User: The target is an RNA-directed RNA polymerase from Prymnesiales, possibly a single domain of it.

Target sequence: MTRLKPRNTQGTAVGDVSIARERRVHFAIYFPVEANVQPVHMFFSRFAAGDKVLSAACREGGLSLDRGRLVGSPERLNLFTMDGDLLRVDLELDAHLGSTLQPSSVLILEKGNRVPDYRLDEIRQSVSQREQGGCGIQ

Starting nanobody: QVQLQESGGGLVQAGGSLRLSCAASGNISSINTMGWYRQAPGKEREFVAGIFDDTTYYADSVKGRFTISRDNAKNTVYLQMNSLKPEDTAVYYCAAFSLAIIKFYWGQGTQVTVSS

A model of the two together, with the target as the first chain:
């Protein structure tokens, strides 16, 4: 094996292929449990507005939005990091990279202002090699 | 199964430099990203630098001072740390992520101590 970053051969990454490769940031997107959709590999420009990223994720999850809200629900849908930090829809992804958002990681789509603790723990365990934290990860 | 082994940590005076290495082995064909995180005592782990494909990313606190690079022939990622400050003192962890199976892998960590 001569490469540390093999080409993605296990599925189709969803994203705009016209985005220059060096501007792309990649995420595994987890959807609300009620959407009954498996996580999807998506990529975006690092300069994409958060509302565009949110809309694209909702489309891939089959979630209908009306003015940022799930149709039939009073709560907004939001994207969150594995640490539970909200991605602001009024900012570009680049504003979060280098602080709360790691490039090439996980984003969680969920209703409301936070990810429920049980869901956050479930996702963290799903992506971790260790049963509990360890190298500072919890 | 992926194993990551860090090396190159140590004690250095402020203003100095260190180069960290992380060698990857095992089933590395699915790894999309390698990078570095750090954790100071009593603090949460924070992202330092990462490389995906040929694109590099840096935490704001290290931009201009740290450079991440890789040697694909050796399956190794490097972190060149220049102009070190006492606040860079931490255990530095190599990390890898596979988007295909959605898994993170972590090394054991290497201590970096920057004295004033």
């Amino acid at each position: 094996m001569t490469r540390l970053k093999p080409r993605n051969t296990q599925g189709t990454a969803v994203g705009d292929v016209s985005i220059a490769r060096e501007r792309r940031v990649h995420f595994a997107i987890y959807f609300p449990v009620e959407a009954n959709v498996q996580p999807v590999h998506m990529f975006f420009s690092r300069f994409a507005a958060g509302d565009k990223v949110l809309s694209a994720a909702c489309r891939e999850g089959g979630l209908s939005l009306d003015r940022g809200r799930l149709v039939g629900s009073p709560e907004r849908l939001n994207l969150f990091t594995m640490d539970g930090d909200l991605l602001r829809v009024d900012l570009e992804l680049d504003a979060h990279l280098g602080s709360t958002l790691q490039p090439s990681s996980v984003l969680i789509l969920e209703k409301g202002n936070r990810v429920p603790d049980y869901r956050l723990d479930e996702i963290r365990q799903s992506v971790s090699q260790r049963e509990q934290g360890g190298c500072g990860i919890q | 199964q992926v194993q990551l082994q860090e090396s190159g940590g140590g004690l250095v005076q402020a203003g100095g430099s260190l180069r960290l290495s992380c060698a990857a082995s095992g089933n590395i064909s699915s790894i999309n990203t390698m990078g570095w995180y750090r954790q100071a005592p009593g603090k949460e782990r924070e992202f330092v630098a990462g490389i995906f494909d040929d694109t590099t990313y840096y935490a704001d606190s290290v931009k201009g001072r740290f450079t991440i690079s890789r040697d694909n022939a050796k399956n190794t990622v490097y972190l060149q740390m220049n102009s070190l400050k006492p606040e860079d003192t931490a255990v530095y962890y190599c990390a890898a992520f596979s988007l295909a199976i959605i898994k993170f892998y972590w090394g054991q960590g290497t201590q970096v101590t920057v004295s004033s």

Reply: All structures and outcomes here are computed predictions, not measurements, and real binding may differ.

User: Numbering each chain sequentially, what does Asp53Gly in the nanobody's CDR2 do?

Reply: Predicted binding is weaker. Asp53 forms a salt bridge with the target's Arg21, and with glycine the candidate has no reliable placement on the target. Losing the charge pair is a likely cause, though glycine may also loosen the loop. The starting design remains the reference.

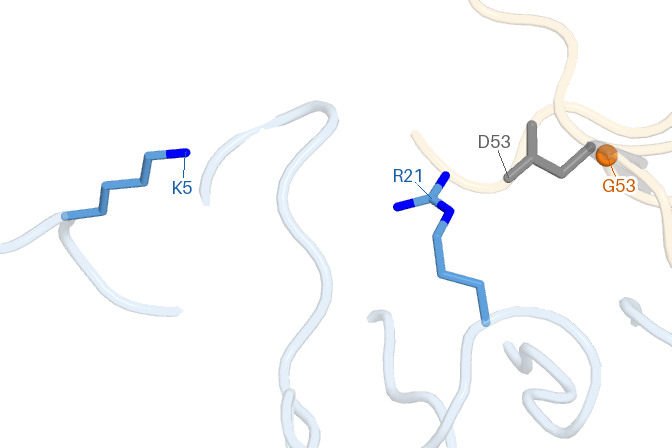
Asp53Gly beside target Lys5 and Arg21, with the old side chain gray, the new residue orange and target residues blue. Each close-up shows one of several predicted models, with close polar atoms joined by dashes; some don't hold up in repeat predictions, and the text doesn't count them.

User: What about Thr55Ile/Lys103Arg, in CDR2 and CDR3?

Reply: This candidate is predicted to bind better and becomes the reference. Thr55 rests against target Glu22, while Ile55 also reaches Arg21, plausibly using the nonpolar stretches of those side chains. Lys103 hydrogen-bonds to the backbone of target Ser126 and touches Val127. In a shifted pose, Arg103 instead lies against Ser128 and bonds to its backbone, close to the like charge of target Arg130. Neither mutation can be credited alone.

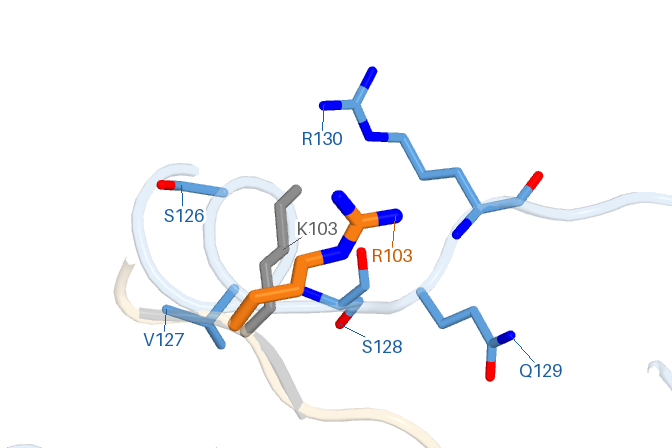
Lys103Arg with target residues Ser126 through Arg130.

User: How does Leu99Ala/Tyr105Arg in CDR3 fare?

Reply: It is computed to be strongly unfavorable. In the reference, Leu99 sits against the target's strand residues His26, Phe27, Ala28 and His41, and Tyr105 meets Gln129. No dependable complex emerges for the candidate. Alanine probably covers too little of the strand surface, but Arg105 may contribute too.

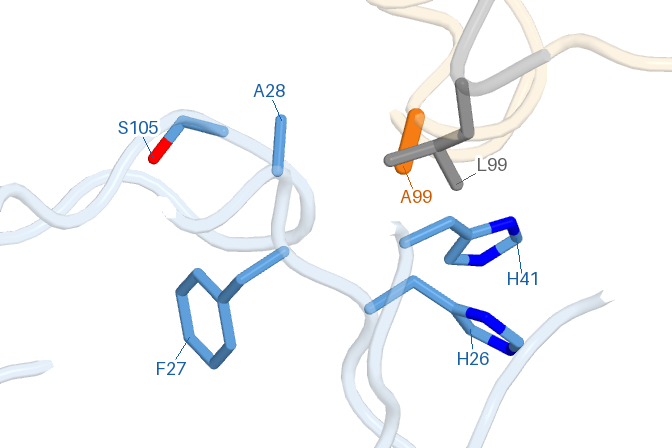
Leu99Ala with target His26, Phe27, Ala28 and His41.

User: And Leu99Phe?

Reply: Predicted binding is much stronger, making this the new reference. The pose shifts, and Phe99 keeps leucine's partners while adding target Ser104. A broad aromatic ring probably covers this patch more fully and suits its histidines and phenylalanine.

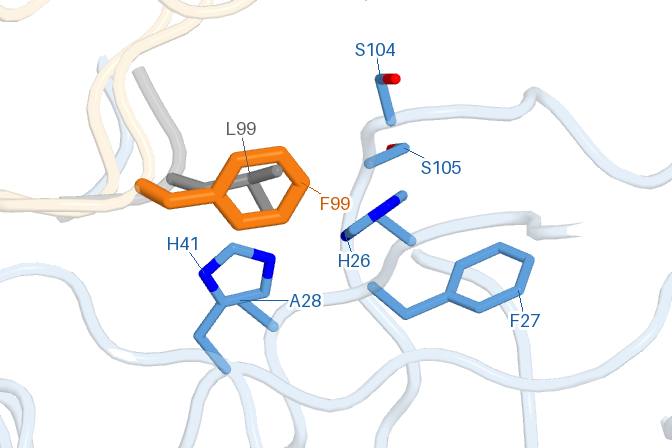
Leu99Phe with target His26, Phe27, Ala28, His41 and Ser104.

User: What happens with Ile102Trp/Arg103Trp, further along CDR3?

Reply: The candidate is predicted to bind far worse. Ile102 contacts target Pro6, Ala28, Tyr30 and Pro39. Trp102 extends to Val40 and His41 and hydrogen-bonds to Tyr30, while Trp103 spreads over Ser126 through Gln129, where arginine touches only Ser128. But the nanobody moves: its Phe97 loses target Ser104 and Ser105, and its Phe104 loses Met82. The bulky rings seem to gain contacts at their neighbors' expense.

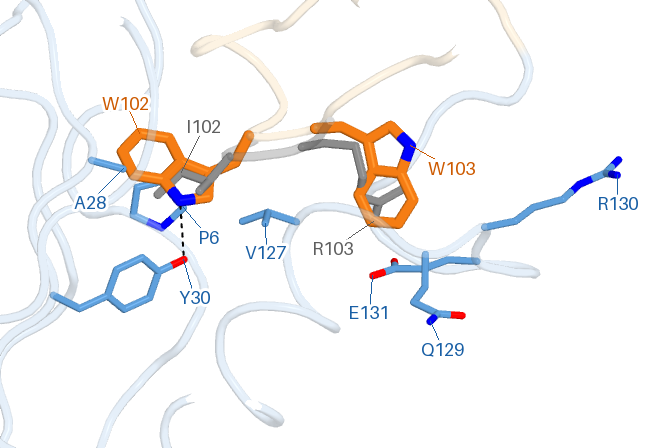
Ile102Trp/Arg103Trp with target Pro6, Ala28, Tyr30, Val127 and Gln129.

User: What does Phe97Asn, also in CDR3, do?

Reply: It makes predicted binding much weaker. Phe97 lies across target Ser104 and Ser105, where a loop joins a strand, and the asparagine candidate cannot be placed with confidence. Although serines are polar, this spot appears to prefer a broad ring to a small amide.

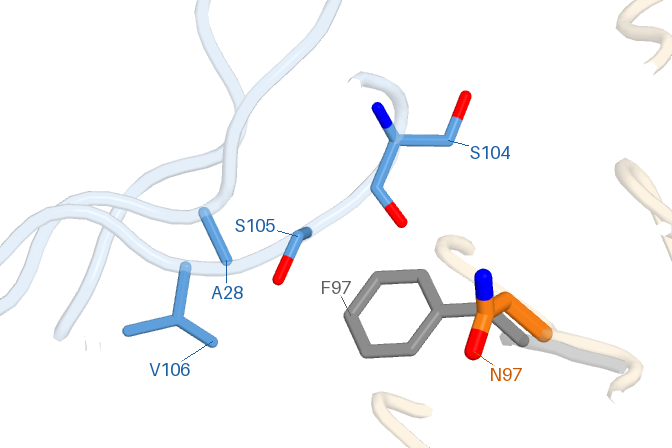
Phe97Asn laid onto the reference pose, with target Ala28, Ser104, Ser105 and Val106.

User: And Phe97Ile?

Reply: This is also computed to be very unfavorable. Ile97 only grazes target Ser104 and loses Ser105. As the pose changes, the nanobody's Tyr37, Arg103 and Phe104 part from target Gln102, Ser128 and Met82, respectively. Hydrophobicity alone seems insufficient; the ring's reach and flat shape may help seat the surrounding interface.

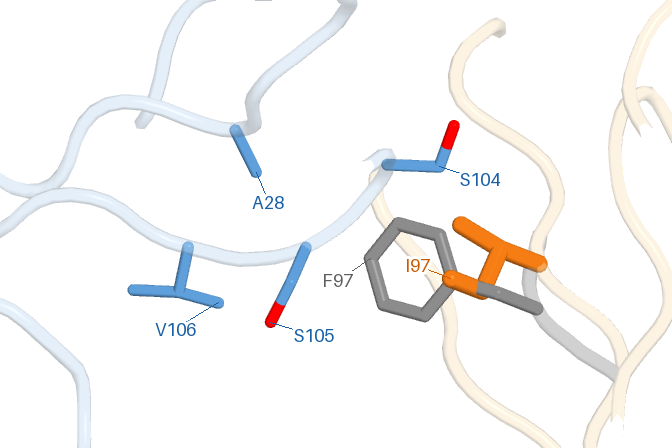
Phe97Ile with target Ala28, Ser104, Ser105 and Val106.

User: How about Phe99Ile/Phe104Tyr in the same loop?

Reply: Predicted binding is far weaker. Ile99 keeps the strand contacts but loses target Ser104. Tyr104 retains target Met82 and Val127, including the backbone hydrogen bond to Val127, and adds another to Gln129, but gives up Ser105.

The nanobody also repositions. Its Phe47 trades target Pro103 for Gly98, its Phe52 gains Pro103 and Ser104, and its Tyr57 loses a hydrogen bond to the Arg24 backbone. Removing the ring at position 99 is a plausible cause, but tyrosine's effect cannot be separated from it.

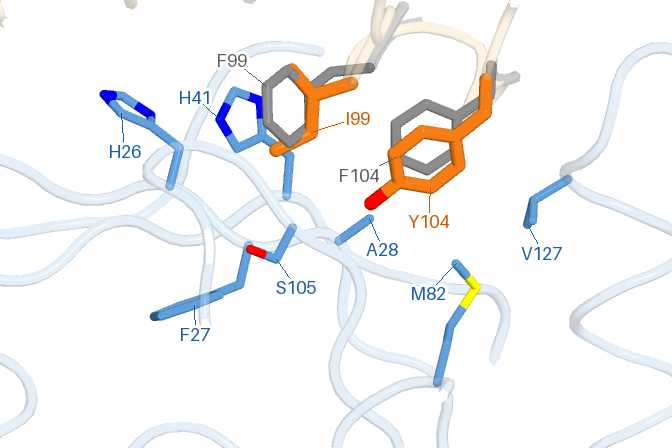
Phe99Ile/Phe104Tyr with target His26, Phe27, Ala28, His41, Met82, Ser105 and Val127.

User: What comes of Phe99Gln?

Reply: It is predicted to bind much worse. Phe99 covers the target patch around His26 and His41, whereas glutamine yields no trustworthy pose. A flexible, polar side chain is probably a poor substitute for the ring's flat surface.

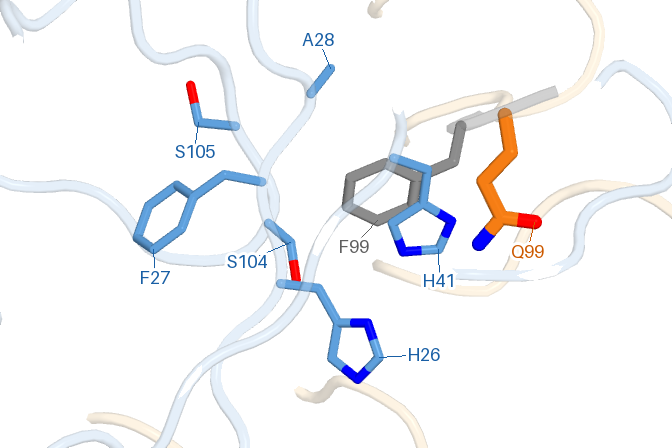
Phe99Gln laid onto the reference pose, with target His26, Phe27, Ala28 and His41.

User: And Phe97Ser/Ile102Trp?

Reply: The pair is computed to be highly unfavorable. The reference has Phe97 on target Ser104 and Ser105, and Ile102 on the patch around Tyr30 and Pro39. The candidate's placement is too uncertain to show what replaces these contacts. The result fits the other losses of Phe97, though Trp102 may add to the cost.

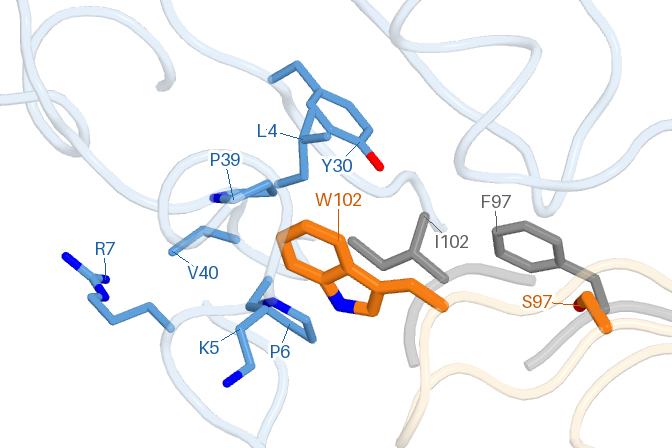
Phe97Ser/Ile102Trp laid onto the reference pose, with target Pro6, Tyr30, Pro39 and Val40.

User: What does Thr33Ser in CDR1 do?

Reply: Predicted binding is stronger, and the mutation joins the reference. Thr33 rests against target Ser104, while serine, a methyl group smaller, only brushes it. The contacts do not explain the gain.

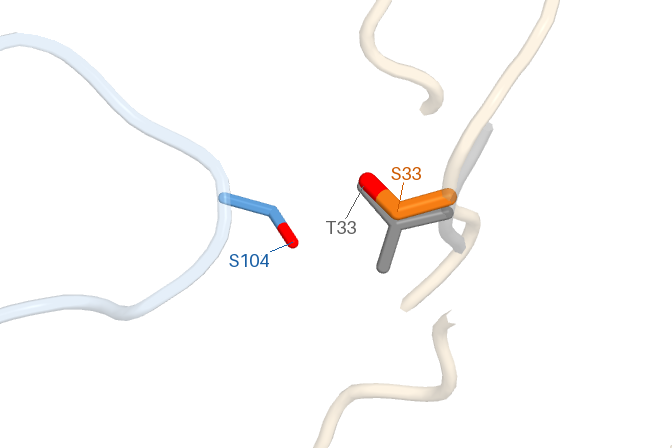
Thr33Ser with target Ser104.

User: What about Phe52Trp in CDR2?

Reply: Predicted binding is about the same, so the reference keeps Phe52. Either ring lies against target His26. The nanobody's Ser33 gains a hydrogen bond to target Ser104, without evident benefit.

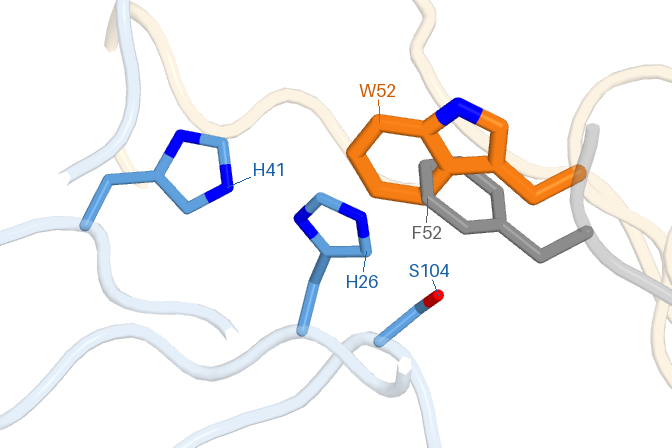
Phe52Trp with target His26, His41 and Ser104.

User: How does Ala100Arg in CDR3 turn out?

Reply: It is computed to be roughly neutral and is not kept. The pose shifts, but neither residue makes a lasting contact with the target, which may be why the added size and charge are tolerated.

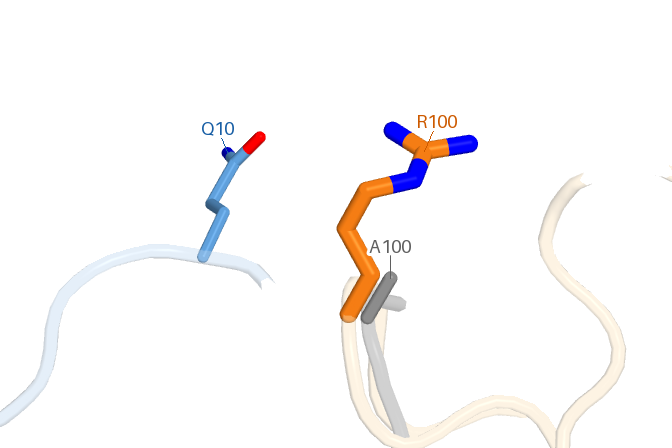
Ala100Arg with target Gln10.

User: And Phe52Leu?

Reply: The candidate is predicted to bind about as well as the reference, which stays. Leu52 still meets target His26, and in a shifted pose the nanobody's framework Arg45 touches target Ile137. Position 52 does not appear to need an aromatic ring.

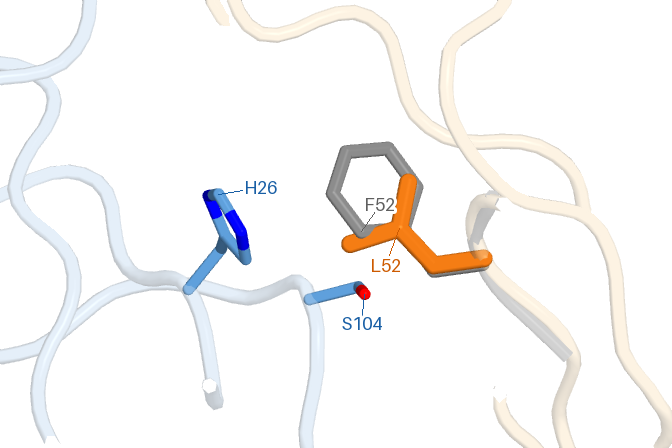
Phe52Leu with target His26 and Ser104.

User: What does Phe99Ser do?

Reply: Predicted binding is much weaker, so Phe99 stays. Its ring spans target His26, Phe27, Ala28, His41 and Ser104, whereas the serine candidate has no convincing bound arrangement. Serine is presumably too small and polar to cover that surface.

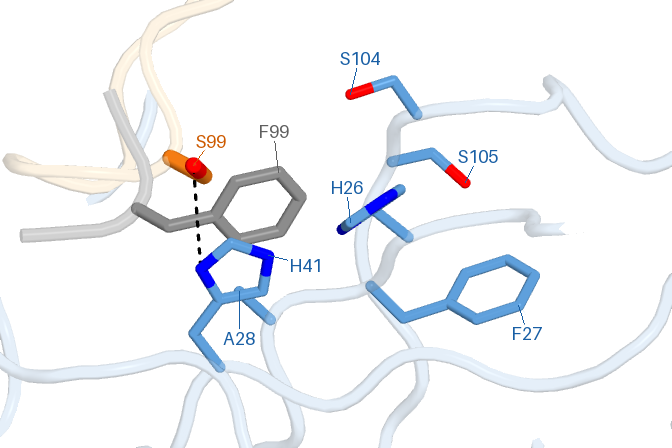
Phe99Ser laid onto the reference pose, with target His26, Phe27, Ala28, His41 and Ser104.

User: Which design is best overall?

Reply: The one carrying Thr33Ser/Thr55Ile/Leu99Phe/Lys103Arg. It is predicted to bind far better than the starting nanobody, and its interface is modelled with confidence.

Final sequence: QVQLQESGGGLVQAGGSLRLSCAASGNISSINSMGWYRQAPGKEREFVAGIFDDITYYADSVKGRFTISRDNAKNTVYLQMNSLKPEDTAVYYCAAFSFAIIRFYWGQGTQVTVSS

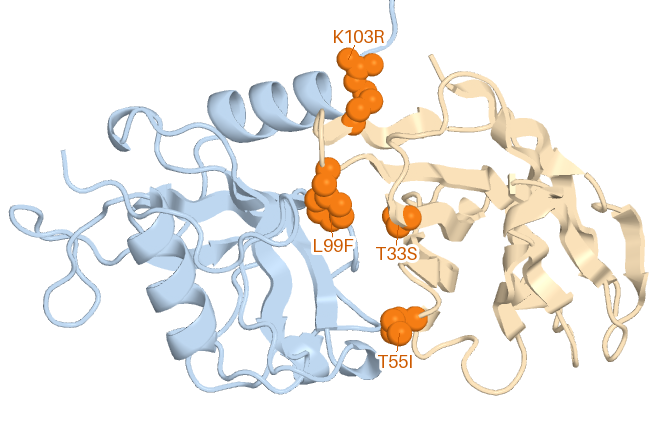
The whole final complex, with the target pale blue, the nanobody pale orange and side chains that differ from the start as orange spheres.

User: What does this target want from a binder?

Reply: The predictions favor a hydrophobic CDR3 with phenylalanine at two positions: 99, on the target strands around His26 and His41, and 97, over target Ser104 and Ser105. Beside them, Ile102 meets target Ala28, Tyr30 and Pro39, while Phe104 contacts Met82 and Ser105 and pairs its backbone with Val127. Ile102 and Phe104 change only alongside other mutations, so their requirements are less certain.

In CDR2, the predictions favor keeping acidic Asp53 opposite target Arg21, while position 52 accepts phenylalanine, tryptophan or leucine. Serine is preferred to threonine at 33, and Ile55 with Arg103 is favorable as a pair. The nanobody's Tyr37, Phe47, Tyr57 and Asp60 add contacts along the target loop from Gly98 to Pro103, though their importance is untested.

The changes to avoid, by these predictions, are smaller aliphatic or polar residues at 97 and 99, glycine at 53, and tryptophans at both 102 and 103, where extra contacts come with a disturbed fit nearby.